# Side-chain replacements in a minibinder against a DUF4286 protein

The site on this DUF4286 domain-containing protein from Cytophagales posed a mixed chemical problem: a strand edge with backbone groups available for hydrogen bonding, nonpolar side chains to cover, and an acidic loop close by.

Target sequence: MILYNVTVAIEKTVEEDWKVWMRDIHIPEVMATGAFVEHKFFRVMKEEEESSSYSIQYFAENHSKLQTYLGQHAPGLQQKAGDAFPGKFAAFRTLLQEVE

Starting minibinder, 89 residues: NKEKEEIEKKFDKYIKEAEKLYNEVEKEIEKGNKPKEKVEEIKMSLSIKSPKVSMDIDMSAKGVTPKFLLEFLELFIEYLKEMKKLFLQ

Co-folded model of the target and the binder:
């Protein structure tokens, strides 16, 4: 199992709209690619003045499905996020693979 | 050992790069020059690979305010420091 973790900081002024969009549109579109078998959506317990931070964890069964997602789907889905919330979020994405 | 030293060097390099950016943004805010002017785009990619661990990180921020960027960079730097601790234990 490979973890693709997306950590997002979102401006508080749009946080509630962004959460609805994530739940109703973005996460379903990511899952619909067939690359991931499970997801989890967490709020990071850190208090800031202008931002709130979230972790979205996507679980891929193998490296091939993950690489297809990153090559074929991720750029378009990230562009859609940038178009929906321009200048309102920043993110870092961590790819973790368990070493046998 | 040599493997842990190489991993530690990579983490420290990336942490120092992120801290340098944080300090540059903080300095611009302190000058009072256009503190709400949006940052065009910031990107950082890093990779740490060893027999025991494989981690890739892509970081990006586009069109955000300097104050927001400081909060984001703080989060990112703290994340890198925690991952360093976990991978070196």
């Amino acid at each position: 199992m490979i973890l693709y973790n997306v950590t997002v900081a979102i401006e508080k002024t749009v946080e509630e709209d962004w959460k609805v969009w994530m739940r109703d549109i973005h996460i379903p579109e990511v899952m619909a690619t067939g690359a991931f078998v499970e997801h989890k959506f967490f709020r990071v317990m850190k208090e800031e003045e202008e931002s709130s931070s979230y972790s979205i964890q996507y679980f891929a069964e193998n490296h091939s499905k993950l690489q297809t997602y990153l090559g074929q789907h991720a750029p378009g889905l990230q562009q859609k996020a940038g178009d929906a919330f321009p200048g309102k979020f920043a993110a870092f994405r961590t790819l973790l693979q368990e070493v046998e | 050992n040599k493997e842990k030293e190489e991993i530690e060097k990579k983490f420290d390099k990336y942490i120092k790069e992120a801290e340098k950016l944080y300090n540059e943004v903080e300095k611009e805010i302190e000058k009072g020059n256009k503190p709400k002017e949006k940052v065009e785009e910031i990107k950082m990619s890093l990779s740490i690979k060893s027999p025991k661990v494989s981690m890739d990180i892509d970081m990006s921020a586009k069109g955000v305010t300097p104050k927001f960027l400081l909060e984001f960079l703080e989060l990112f730097i703290e994340y890198l420091k925690e991952m360093k601790k976990l991978f070196l234990q």

All structures and binding effects described here were computed, not measured. Each mutant was compared with its parent, the best design up to that point. Residues belong to the binder unless identified as the target's.

Initially, the binder's second strand paired with target A91, R93 and L95. Its second helix covered target F92 and reached the target's E48–E50 loop.

## A61I+E71R+Y79R

Swapping in A61I+E71R+Y79R left a far weaker predicted binder. In the parent's helix, E71 hydrogen-bonded to the target's acidic loop and Y79 to target T94, while strand residue A61 only grazed target A90. The mutant could not be placed reliably, so no new contacts were available to explain the loss.

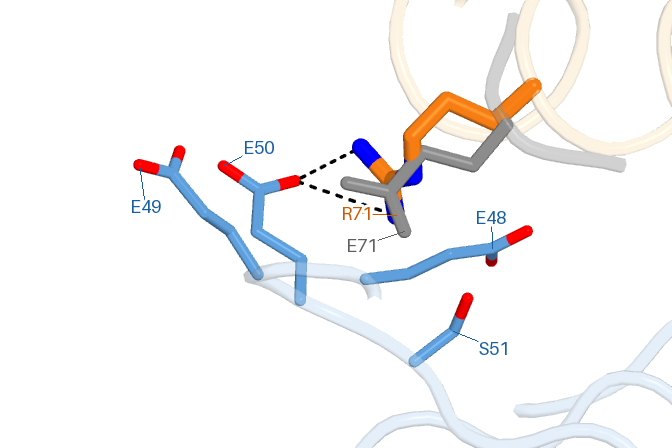
E71R is shown with the old side chain gray, the new one orange, and target E48, E49, E50 and S51 blue. Throughout, dashed lines are the polar contacts of just the one model drawn; a bond that most other predictions lack is treated as absent in the text.

## K52F+E71D+L75A

The model indicated that K52F+E71D+L75A greatly weakened the interface. D71 lost the hydrogen bonds to the target's E49–S51 backbone and S51 side chain, yet remained near like charges, probably keeping the repulsion without its compensation. In the same helix, A75 no longer reached target F92. Loop position 52 stayed marginal.

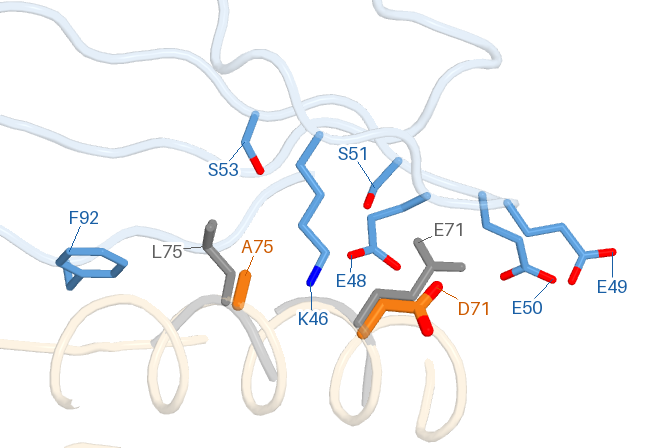
E71D and L75A are shown with target K46, E48–S51 and F92.

## I57V+S60V+F68M

Relative to the parent, I57V+S60V+F68M made a poorer predicted binder. Both strand replacements preserved their contacts. On the helix, M68 kept target I10, E11 and F89 but lost target A9 and S51. That reduced packing may have contributed, although contacts appeared elsewhere and no replacement was isolated.

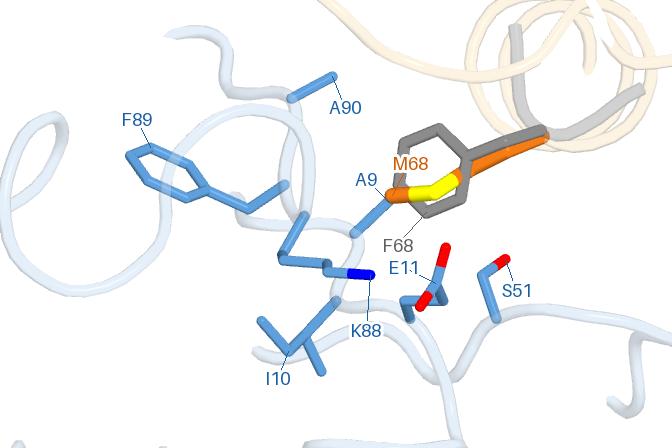
F68M is shown among target A9, I10, E11, S51 and F89.

## T65I+E71Y+L75A

T65I+E71Y+L75A amounted to a large downgrade in predicted binding. Y71 rested against target E50 without the glutamate's hydrogen bonds, A75 again lost target F92, and loop residue I65 made no lasting contact. Aromatic packing apparently could not make up for these losses.

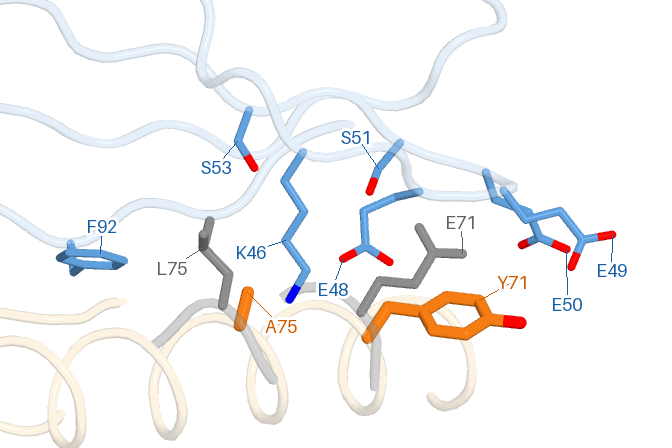
E71Y and L75A appear beside target E48–S51 and F92.

## I57H+S60V+G63Y

Introducing I57H+S60V+G63Y produced a far weaker binder in the model. H57 still lay against target F92 and T94, V60 kept its backbone bond, and loop residue Y63 only brushed target G87. The contacts did not explain the loss, though partly burying a polar imidazole may have been costly.

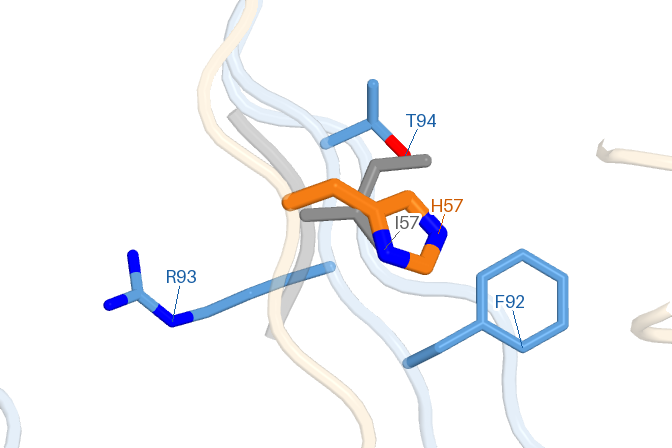
I57H is drawn with target F92, R93 and T94.

## F72Y+E74S+Y79H

According to the model, F72Y+E74S+Y79H strengthened the interface, and this mutant became the parent. Y72 retained the ring's packing on target A9 and A90–F92 while adding a hydrogen bond to the target A91 backbone. S74 removed a negative charge near target E48 and hydrogen-bonded to target K46. H79 preserved the bond to target T94.

Beyond these helix replacements, S54 paired with target Q97, and L75 gained target T7 and K46. Added hydrogen bonding and reduced repulsion plausibly shared the credit.

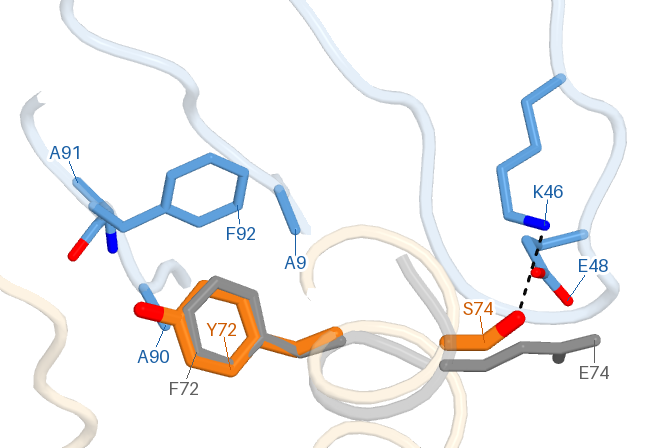
F72Y and E74S are shown with target A9, K46, E48 and A90–F92.

## S50I+V53E+I57Q

Against the new parent, S50I+V53E+I57Q made a much poorer predicted binder. Q57 traded packing on target T94 for hydrogen bonds to that residue and the target R93 backbone. E53 touched target V99, while loop residue I50 made no stable contact. The new bonds may not have repaid the cost of desolvating an amide.

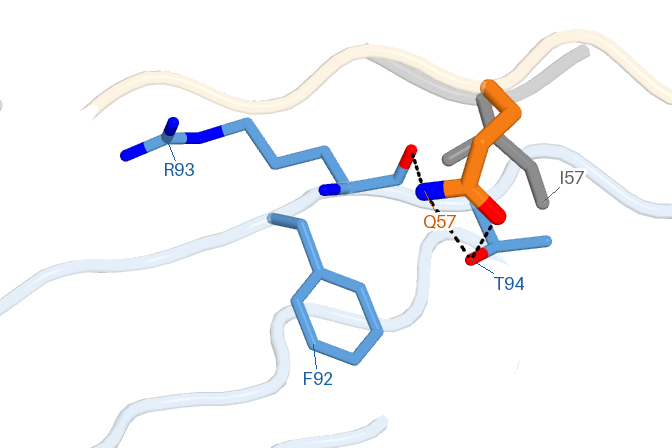
I57Q appears alongside target F92, R93 and T94.

## K52F+Y72I+H79L

K52F+Y72I+H79L represented a large downgrade in computed binding. I72 touched only target A90, and the hydrogen bonds from positions 52, 72 and 79 to target V99, A91 and T94, respectively, all disappeared. S54 also lost its pairing, suggesting that extra hydrophobicity was no substitute for fit and polar bonding.

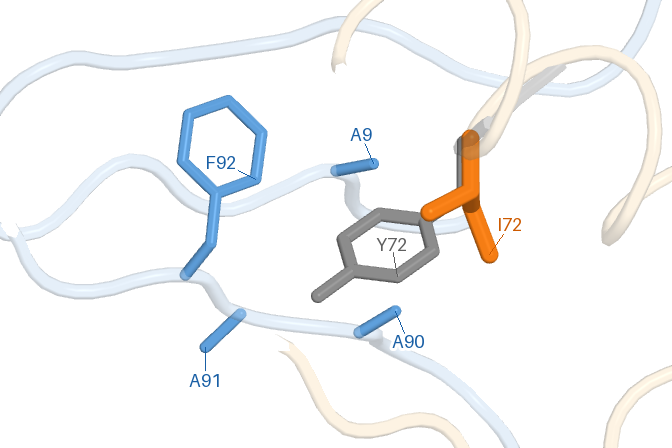
Y72I is shown with target A9 and A90–F92.

## L46V+V53Y+S60T

Swapping in L46V+V53Y+S60T gave a stronger predicted binder, which was carried forward as the parent. V53 had scarcely reached the target, whereas Y53 lay against target L96 and E98. V46, in the first strand, made no persistent contact, and T60 remained marginal. The larger ring's reach was the likeliest explanation, although it was not tested alone.

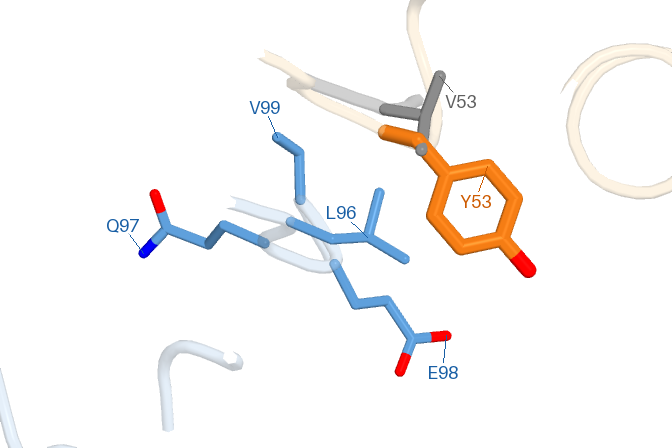
V53Y is drawn with target L96, Q97, E98 and V99.

## Y53G+S54E+Y72L

The model found that Y53G+S54E+Y72L severely weakened the interface. G53 gave up the ring's packing, and neighbouring positions 52 and 54 lost their backbone bonds to target V99 and Q97. L72 lost the tyrosine's hydrogen bonds to target A91 and F92, along with some packing. Flexible glycine may also have loosened the end of the strand.

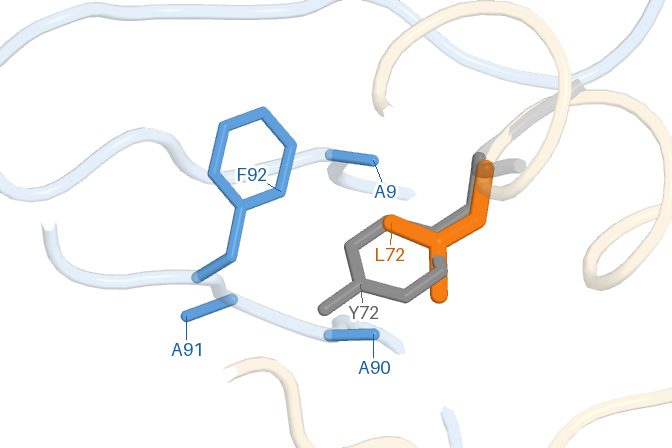
Y72L appears with target A9 and A90–F92.

## S54I+D56E+I57V

Relative to the parent, S54I+D56E+I57V made a roughly equivalent predicted binder and was not retained. I54 and E56 kept their backbone bonds to target Q97 and L95, and I54 added contact with target V99. V57 still covered target F92 and T94. Pairing through the backbone probably allowed this latitude in side chains.

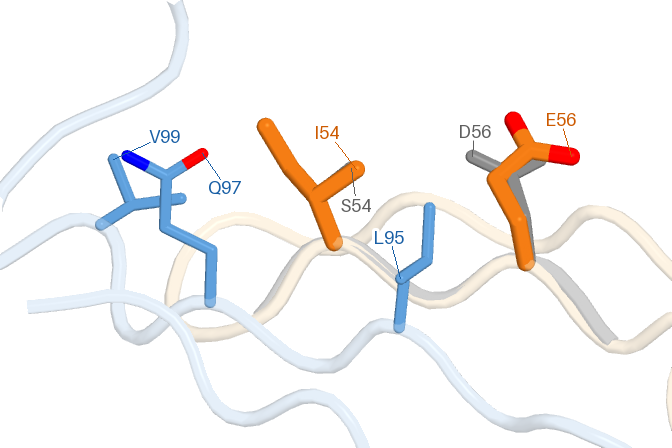
S54I and D56E are shown with target L95, Q97 and V99.

## S54E+F68M+S74E

S54E+F68M+S74E was about neutral for predicted binding, so the parent stayed. E54 maintained strand pairing, and here M68 kept all the phenylalanine's partners and added target K88. E74 formed a salt bridge with target K46 but sat near target E48, so attraction and repulsion may have cancelled.

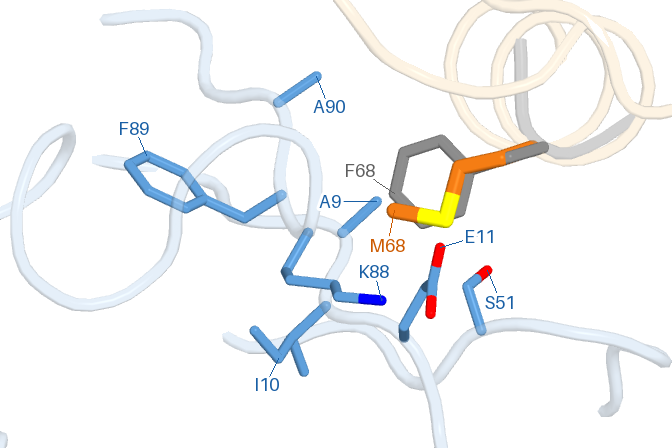
F68M is drawn among target A9–E11, S51, K88 and F89.

## Y53Q+S54W+E71R

Introducing Y53Q+S54W+E71R left a far weaker predicted binder. R71 formed a salt bridge with target E48, but the hydrogen bonds to target E49–S51 vanished, as did K67's salt bridge to target E49. Q53 lost its packing, while W54 lay on target L95 and Q97. Matching the loop's charge apparently did not offset the losses.

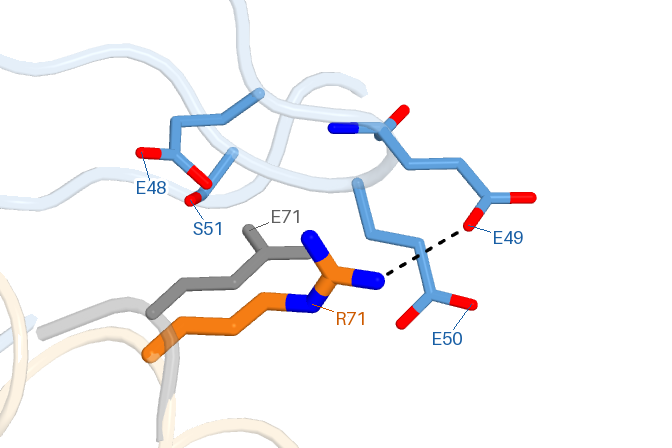
E71R is shown beside target E48–S51.

## I57L+D58E+Y72F

In the model, I57L+D58E+Y72F greatly weakened the interface. F72 kept the ring contacts but lacked the hydroxyl that bonded to the target backbone. L57 lost target F92, and Y53 and F87 lost target L96, while E58 stayed paired with target R93. This supported a role for the hydroxyl without separating it from the altered packing.

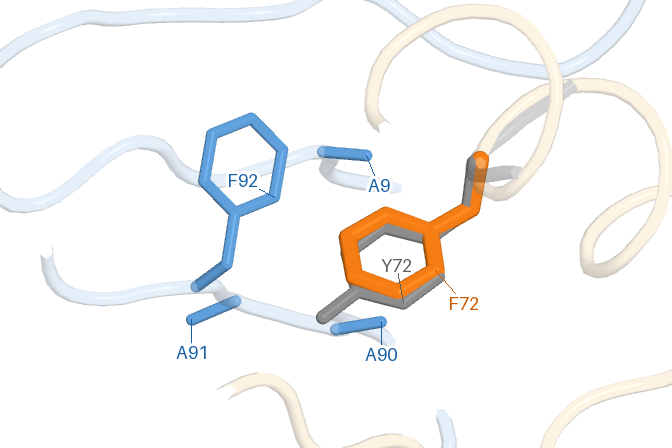
Y72F is drawn with target A9 and A90–F92.

## K52L+D56E+D58Q

Compared with the parent, K52L+D56E+D58Q made a poorer predicted binder. The three positions kept their backbone bonds to target V99, L95 and R93, so their own contacts offered no explanation. Elsewhere, Y53, K67 and E78 lost some packing, perhaps through a small shift of the binder.

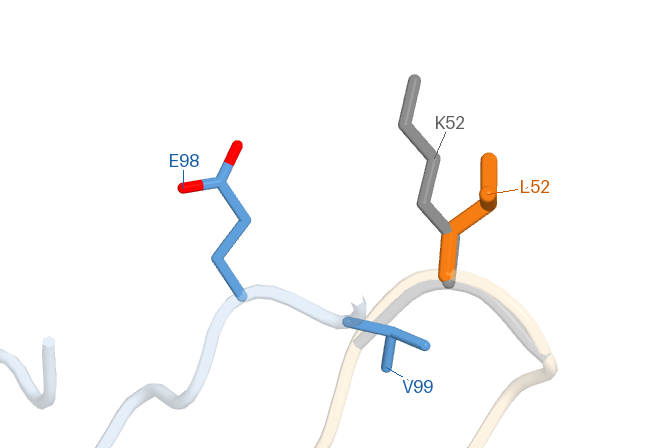
K52L appears with target E98 and V99.

## F68K+E71D+Y72H

F68K+E71D+Y72H amounted to a large downgrade in predicted binding, and no reliable complex emerged. In the parent, F68 covered target A9, I10 and F89, while E71 and Y72 hydrogen-bonded to the target backbone. Putting a charge on that patch while shortening both bonding side chains plausibly unseated the helix.

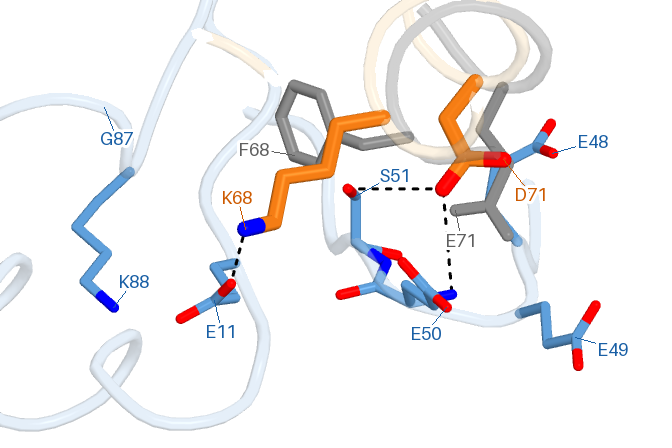
E71D and F68K are shown with target E11, E48–S51, G87 and K88.

## Retained replacements: L46V+V53Y+S60T+F72Y+E74S+Y79H

The best design combined F72Y+E74S+Y79H with L46V+V53Y+S60T. It was predicted to bind far better than the starting design, with a confidently modelled interface.

Final sequence: NKEKEEIEKKFDKYIKEAEKLYNEVEKEIEKGNKPKEKVEEIKMSVSIKSPKYSMDIDMTAKGVTPKFLLEYLSLFIEHLKEMKKLFLQ

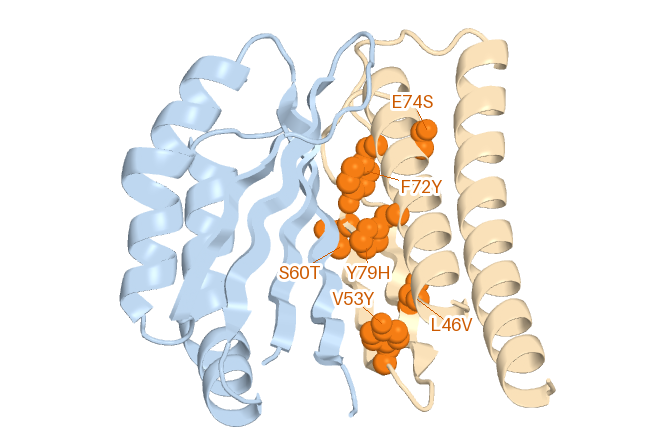
The final complex is shown with the target pale blue, the binder pale orange, and side chains that differ from the start as orange spheres.

## What the predictions favored

The predictions favored a binder strand paired along the target's edge through positions 52, 54, 56 and 58, with some side-chain freedom at 54 and 56. Nonpolar M55, I57 and M59 covered target F92, T94 and L96, and Y53 extended that packing. Position 57 appeared to suit a β-branched hydrophobe, either isoleucine or, in one background, valine.

On the helix, they favored glutamate at 71 to bond to the acidic loop's backbone, and tyrosine at 72 to combine packing with hydrogen bonding. These were supported by a large nonpolar residue at 68, L75 and F76 over target F92, and a ring at 79 able to hydrogen-bond to target T94. S74 and E78 engaged target K46.

Mutants fared poorly in the predictions when they replaced E71 or either tyrosine at 53 and 72, trimmed L75 to alanine, or made position 57 polar. Because replacements always came in groups, these cautions remained inferences. The least intuitive was to avoid choosing by charge alone: beside this acidic loop, the predictions favored designs with a well-bonded glutamate over those with arginine.